# Nanobody Design Against GrpE

The target was the GrpE protein from Eubacteriales, possibly a single domain of it.

Target sequence: MDIRGIWKIKELRMPTPEGEKVFTPDNIPDKEEFDDIARMMQCTTEFAEDGVLNTLLFVPEEMREQAKAQGAVIRDDGYAVVDSTKWKEENGKFYYDTKTEGEVFGEKIDPFAEISVTTDGYLVYGYGTILLERA

Starting nanobody, numbered sequentially like the target: QVQLVESGGGLVQAGGSLRLSCAASGYTHRILIVGWFRQAPGKEREGVAAMYELDGSTLYADSVKGRFTISRDKGKNTVYLQMDSLKPEDTATYYCAAIVLRPPPSGFDQWGQGTQVTVSS

Computed backbone of the complex, before any changes:
């Protein structure tokens, strides 16, 4: 399967003391404690051809001058690159670079984490917490 | 923001036990993985145990398997490291660390300040 292209968040699966809670773009509580989840839901994920993984956030036109003044780089399509890392395919599996530091057993922790493809053509990453669908 | 604070370190005789605690505060429902790391003077930091918050699965370094147990209190934002059959080689500063949800989730980028464990002969 070719995972290149633009993906949006379909579900966030969050662990809680009471069990797993699933957020979608349509069910996020309108409370301050969930503002960061609401913002994450607005992000898209871009798997580029040169092994670059971009996380993108649309910046409304009225906010762009302020965002640029604060150092944001905004693309012609209005999206800011919030984060950029690497992705790769090895042996039919997909991975992204978590930028993890440190060692286990005297060896560096492998910074690449797996991206799974569901039978329905969705992607799962973020240690099982983020379900993506094509934008 | 997530803040992590370790406690429970100290001096213990070889063969003894200690229980470390990692208290989390802030946006704690953003925590995906909690890990324990250690660093002895002059050595690189190494991972010793980790727990995946979504399904509770755990990972251990071979050097601590069977002796250390990571766990958590579901009613509290606290993760524990039970350390049994301690050896002088376990002497180190122990750090609690977390991977938190963000797009994309990065590696362990939330760290506590550490707690000292000293195992005497």
């Amino acid at each position: 399967m070719d995972i290149r292209g633009i993906w949006k968040i379909k579900e966030l699966r969050m662990p809680t003391p009471e069990g797993e809670k699933v957020f979608t773009p349509d069910n996020i509580p309108d409370k301050e404690e969930f503002d960061d989840i609401a913002r994450m839901m607005q992000c898209t994920t871009e798997f580029a051809e040169d092994g670059v993984l971009n996380t993108l956030l649309f910046v409304p036109e009225e906010m762009r001058e302020q965002a640029k003044a604060q150092g944001a780089v905004i693309r012609d399509d209005g999206y800011a690159v919030v984060d950029s890392t690497k992705w790769k395919e090895e042996n039919g599996k997909f991975y992204y670079d978590t930028k993890t530091e440190g060692e286990v057993f005297g060896e560096k922790i492998d910074p690449f984490a797996e991206i799974s493809v569901t039978t329905d053509g969705y992607l799962v990453y973020g240690y099982g917490t983020i379900l993506l669908e094509r934008a | 923001q997530v803040q992590l604070v370790e406690s429970g370190g100290g001096l213990v005789q070889a063969g003894g036990s200690l229980r470390l605690s990692c208290a989390a505060s802030g946006y704690t429902h953003r925590i995906l993985i909690v890990g324990w790391f250690r660093q002895a003077p002059g050595k690189e930091r190494e991972g010793v145990a980790a727990m995946y918050e979504l399904d509770g699965s755990t990972l251990y370094a071979d050097s601590v398997k069977g002796r250390f147990t990571i766990s958590r209190d579901k009613g509290k934002n606290t993760v524990y490291l039970q350390m049994d059959s301690l050896k002088p080689e376990d002497t180190a500063t122990y750090y609690c660390a977390a991977i938190v949800l963000r797009p994309p989730p990065s590696g362990f980028d939330q760290w506590g300040q550490g707690t000292q464990v000293t195992v005497s002969s």

All structures and binding effects described here are computed predictions, not experimental findings.

## The three CDR loops

Step 1 introduced L54R in the binder's CDR2. The variant's predicted affinity stayed about level with that of the baseline, the best design so far. Neither version could be placed reliably on the target, so no contacts showed what exchanging a hydrophobic side chain for a charged one did. The starting design remained the baseline.

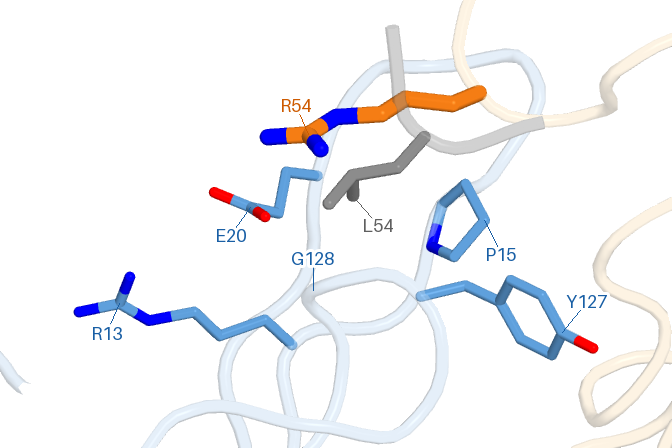
L54R near target R13, P15, E20 and Y127, with the old side chain in gray, the new one in orange and target residues in blue. Throughout, dashed lines are the polar contacts of just the one model drawn; the text follows the consensus of the predictions, so the two can differ.

Step 2 tested L32Y in CDR1. Carrying this mutation, the nanobody was predicted to be a weaker binder than the baseline. Tyrosine is larger and more rigid than leucine, but with the binding geometry still unresolved, the cause was unclear. The mutation was dropped.

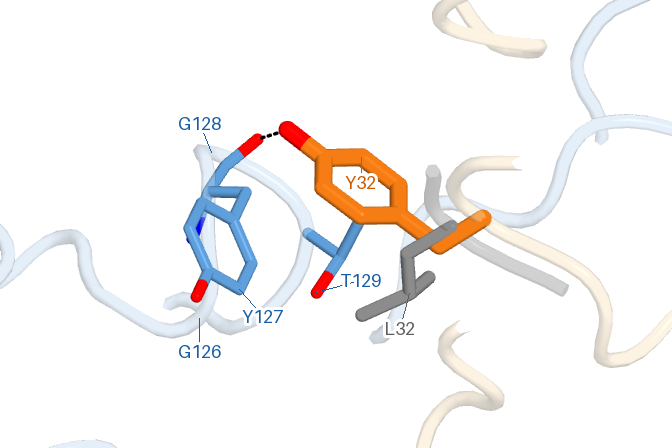
L32Y with target G126, Y127, G128 and T129.

Step 3 combined Y27W+P104I, in CDR1 and CDR3. The pair was predicted to make the nanobody a better binder, and it became the baseline. A well-defined complex now appeared, with binder I104 resting against target Y96 and the strand residues D83, S84 and T85. W27 made no consistent contact. Replacing proline frees the backbone and here supplied a branched hydrophobic group, which may have helped seat CDR3, although neither mutation was tested alone.

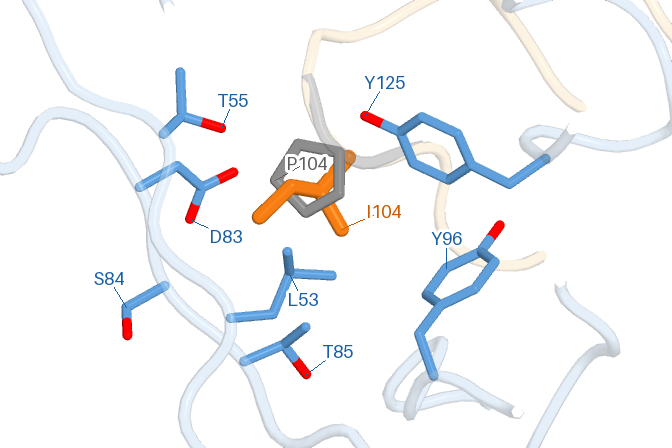
P104I with target L53, T55, D83, S84, T85, Y96 and Y125.

Step 4 returned to CDR2 with L54W. Predicted binding deteriorated, and leucine was retained. Binder L54 had lain against target E20 and G128, whereas the tryptophan variant had no dependable placement. The broad, rigid indole may have been too bulky for this site.

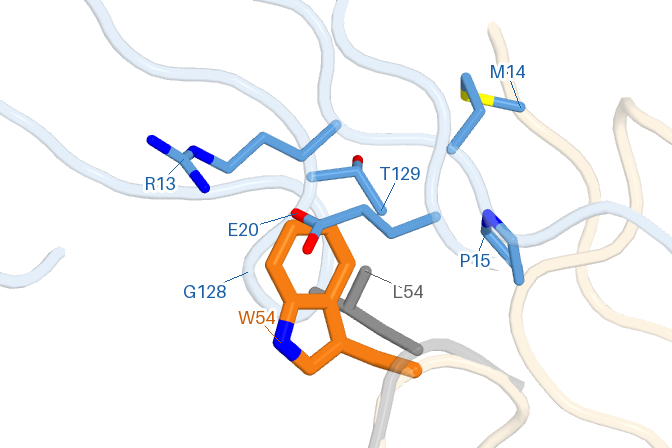
L54W with target R13, M14, P15, E20, G128 and T129.

## CDR3 and its neighboring loops

Step 5 paired H29R in CDR1 with P105W in CDR3. The predicted outcome was a large loss against the baseline, and both were discarded. Binder H29 had only grazed target M14, P15, T16 and E33. Binder P105 had nestled against target Y125, G126, Y127 and I130, with a backbone hydrogen bond to Y96. After the mutations, the complex was no longer well defined. Replacing a compact, closely surrounded proline with tryptophan was the likelier cause, but the arginine could also have contributed.

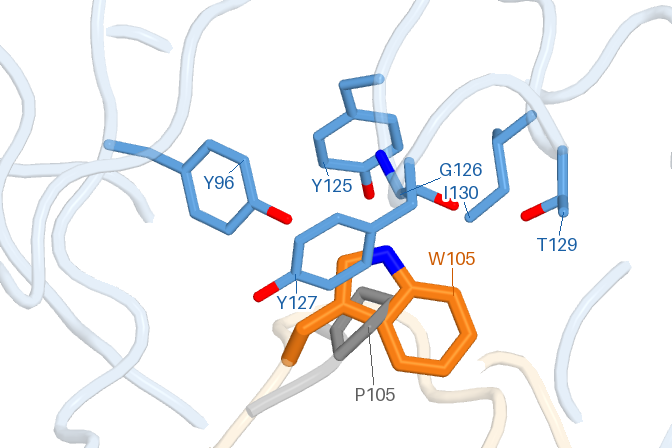
P105W with target Y96, Y125, G126, Y127, T129 and I130.

Step 6 made E53I+R102S, in CDR2 and CDR3. The computed binding was weaker than the baseline's, so the pair was set aside. Binder residue 53 met target P15 before and after, and residue 102 only brushed target M40 and I130 in either form. Two charges had been removed, but the unchanged contacts did not explain the decline.

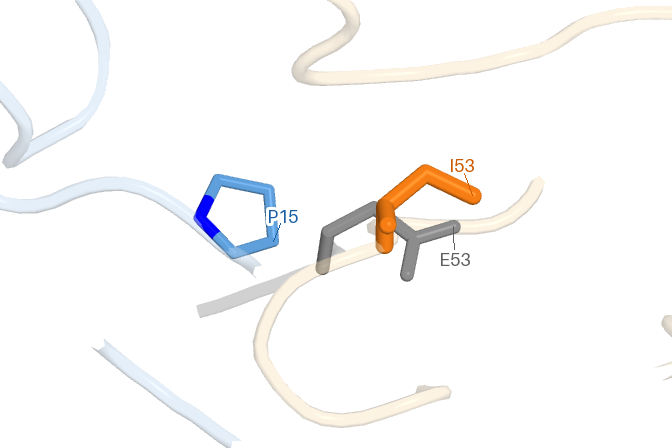
E53I beside target P15.

Step 7 altered CDR3 with I99F+L101D. The variant's predicted affinity decreased sharply, and the baseline stood. Binder I99 had leaned on target Y127, while L101 had sat among target M14, M40 and I130. The variant could not be positioned reliably. Burying aspartate among nonpolar side chains is costly because it gives up water without gaining a partner. That plausibly contributed, although the added bulk of F99 could not be excluded.

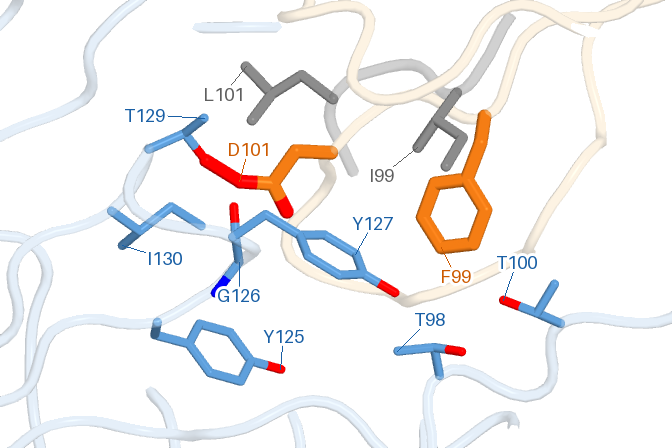
I99F+L101D with target T98, T100, Y125, G126, Y127, T129 and I130.

## Around the target's helical and hydrophobic surfaces

Step 8 tested R30Y+L59G, in CDR1 and CDR2. With these mutations, the nanobody was expected to bind more weakly, and neither was kept. Binder R30 had formed a salt bridge with target D36 and a hydrogen bond to the E33 backbone. Y30 instead lay against the helical residues D36 and I37, hydrogen bonding to the I37 backbone. G59, lacking a side chain, lost most of leucine's contact with target F105.

Elsewhere, binder S106 lost its backbone hydrogen bond to target Y127, and binder E46 came close to the similarly charged target E103. Any of these changes might have mattered.

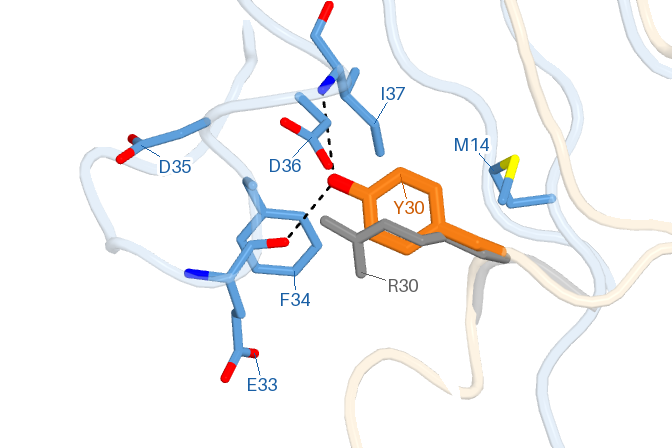
R30Y with target M14, E33, F34, D35, D36 and I37.

Step 9 combined I33V in CDR1 with S106Q in CDR3. The pair was predicted to leave binding essentially unchanged and was not adopted. Binder V33 still reached target Y127 despite being one carbon smaller. Q106 preserved the backbone hydrogen bond to Y127 and added contact with target T98. Both positions appeared tolerant, though opposing effects could have cancelled.

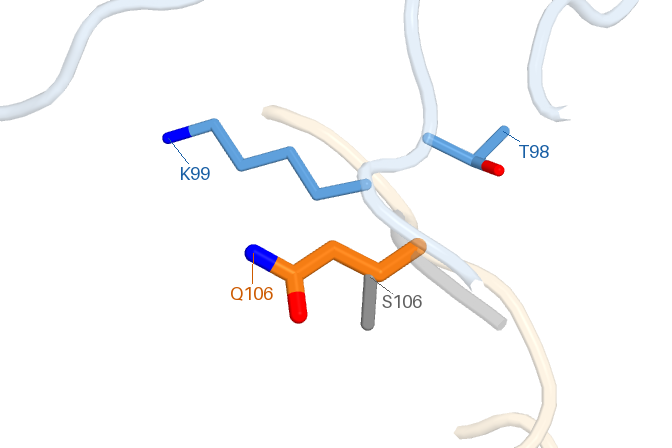
S106Q with target T98 and K99.

Step 10 removed a CDR1 side chain with R30G. Predicted binding improved, and the variant became the baseline. The arginine's salt bridge to target D36 and hydrogen bond to E33 disappeared, leaving G30 in faint contact with target M14. Meanwhile, binder G75 in the framework gained a backbone-to-backbone hydrogen bond with target P17. Glycine's small size and flexibility may have let the binder settle differently. The result also suggested that the lost salt bridge had not by itself caused the decline in step 8.

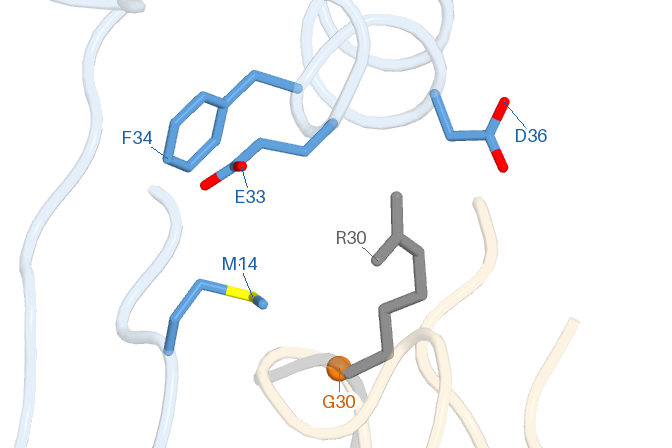
R30G with target M14, E33, F34 and D36.

Step 11 made the conservative CDR3 mutation L101I. The modelled outcome was a loss relative to the baseline, so leucine stayed. Binder L101 had reached target L12, M14, M40 and I130, and isoleucine kept all of these except L12. Binder W27 and H29 gained contacts with target I37 and F34, respectively. However, the backbone hydrogen bonds from binder G47 to target F105 and binder G75 to target P17 vanished, as did binder L54's contact with target G128. Isoleucine branches nearer the backbone, so this site seemed to select for shape as well as hydrophobicity.

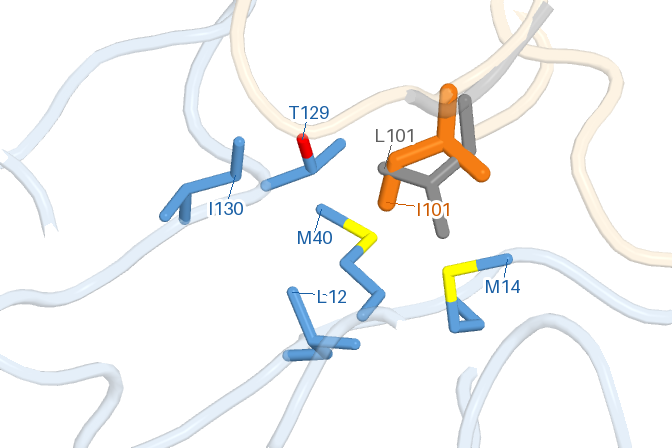
L101I with target L12, M14, M40, T129 and I130.

Step 12 introduced H29F in CDR1. The prediction was weakened binding, and the mutation was not carried forward. Binder H29 had no persistent target contact in this baseline, whereas F29 pressed against target T16, F23, F34 and I37. Those largely nonpolar partners suited phenylalanine, but binder G75 lost its hydrogen bond to target P17, and binder L101 lost target L12. The ring may have gained local contact by displacing the binder elsewhere.

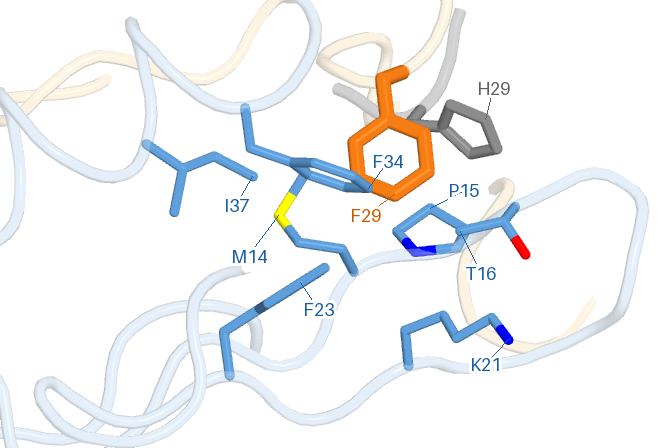
H29F with target M14, P15, T16, K21, F23, F34 and I37.

## Around target P15 and Y127

Step 13 revisited CDR2 with E53M. The variant's predicted affinity increased, making it the baseline. Like glutamate, methionine lay against target P15, but it offered the proline ring a flexible, uncharged partner. Binder I104 also gained contact with target L53, while binder P105 lost its contact with target Y127 and S106 lost its hydrogen bond to that residue. Hydrophobicity alone was an uncertain explanation, since isoleucine had not helped in step 6. Methionine's unbranched shape may have fitted better, or R102S may have masked a benefit there.

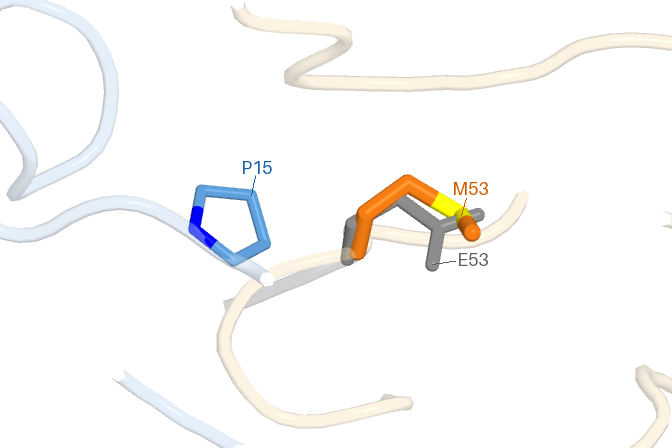
E53M beside target P15.

Step 14 paired I33F in CDR1 with S106T in CDR3. Carrying both, the nanobody was predicted to be a stronger binder, and it became the baseline. Binder F33 maintained contact with target Y127, now with an aromatic ring. S106 had only skimmed target T98, T100 and Y127, whereas T106 restored the backbone hydrogen bond to Y127.

Binder P105 also regained Y127, and binder Y52 formed a hydrogen bond to its backbone. Binder L32 reached target P15, while L54 lost target G128. A closer fit around Y127 probably underlay the gain, though the two mutations' shares could not be separated.

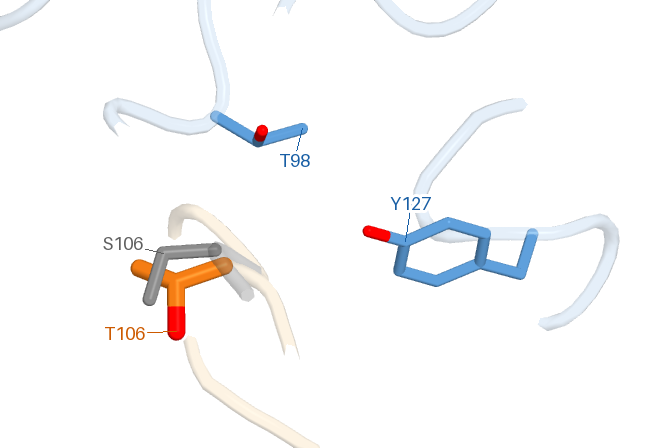
S106T with target T98 and Y127.

Step 15 tested L32I in CDR1. It was predicted to leave binding about the same, and the baseline was retained. Binder L32 had contacted target P15 and T129, while I32 contacted Y127 and T129. Binder W27 also lost its contact with target F34. The similarly sized isomer seemed to trade one partner for another without net benefit.

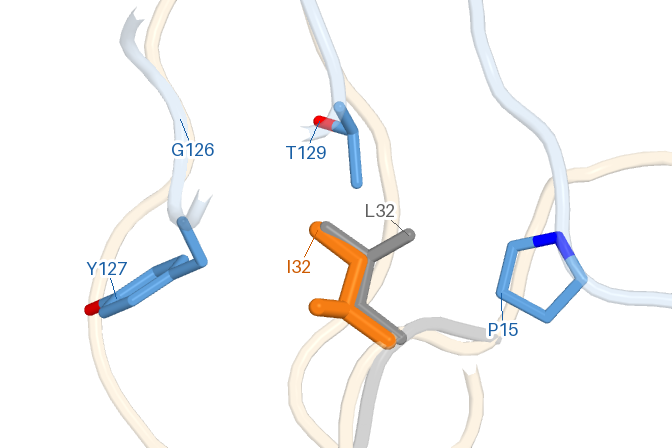
L32I with target P15, G126, Y127 and T129.

## The complex as a whole

The best design came from step 14 and carried Y27W+R30G+I33F+E53M+P104I+S106T. It was predicted to bind far better than the starting nanobody, with a confidently modelled interface.

Final sequence: QVQLVESGGGLVQAGGSLRLSCAASGWTHGILFVGWFRQAPGKEREGVAAMYMLDGSTLYADSVKGRFTISRDKGKNTVYLQMDSLKPEDTATYYCAAIVLRPIPTGFDQWGQGTQVTVSS

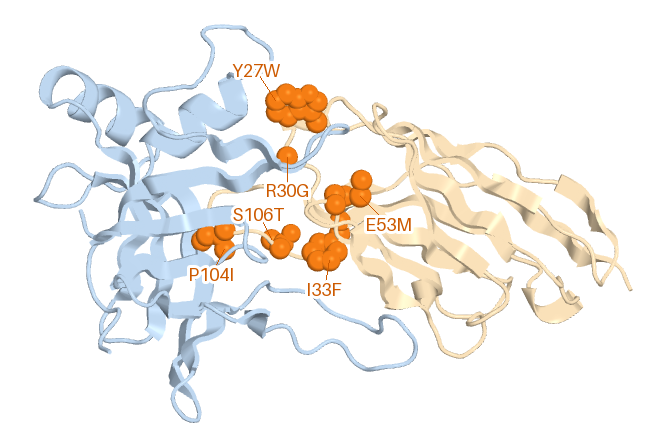
The whole final complex, with the target in pale blue, the binder in pale orange and the side chains that differ from the start as orange spheres.

## What the predictions favored

The predictions favored a largely hydrophobic interface centered on CDR3. Leucine suited binder position 101, among target L12, M14, M40 and I130. Binder P103 met target M40 and T55, I104 covered target L53, D83 to T85 and Y96, and compact P105 fitted against target Y125 to Y127 and I130. Backbone hydrogen bonds linked binder P103, P105 and T106 to target Y125, Y96 and Y127, respectively.

Around this core, the aromatic or aliphatic binder residues F33, Y52 and I99 enclosed target Y127. Nonpolar L32, M53 and L54 surrounded target P15, while binder A50, L59 and A61 met target F105. Binder W27 ultimately spread across target T16, P17, K21, F23 and F34, and glycine was preferred to arginine at binder position 30.

The predictions disfavored large rings at binder positions 29, 32 and 54, and isoleucine at 101. Aspartate at 101 and tryptophan at 105 also looked best avoided, although each was tested only in a pair. Overall, the models favored side chains that fitted their own site while preserving the interface around them.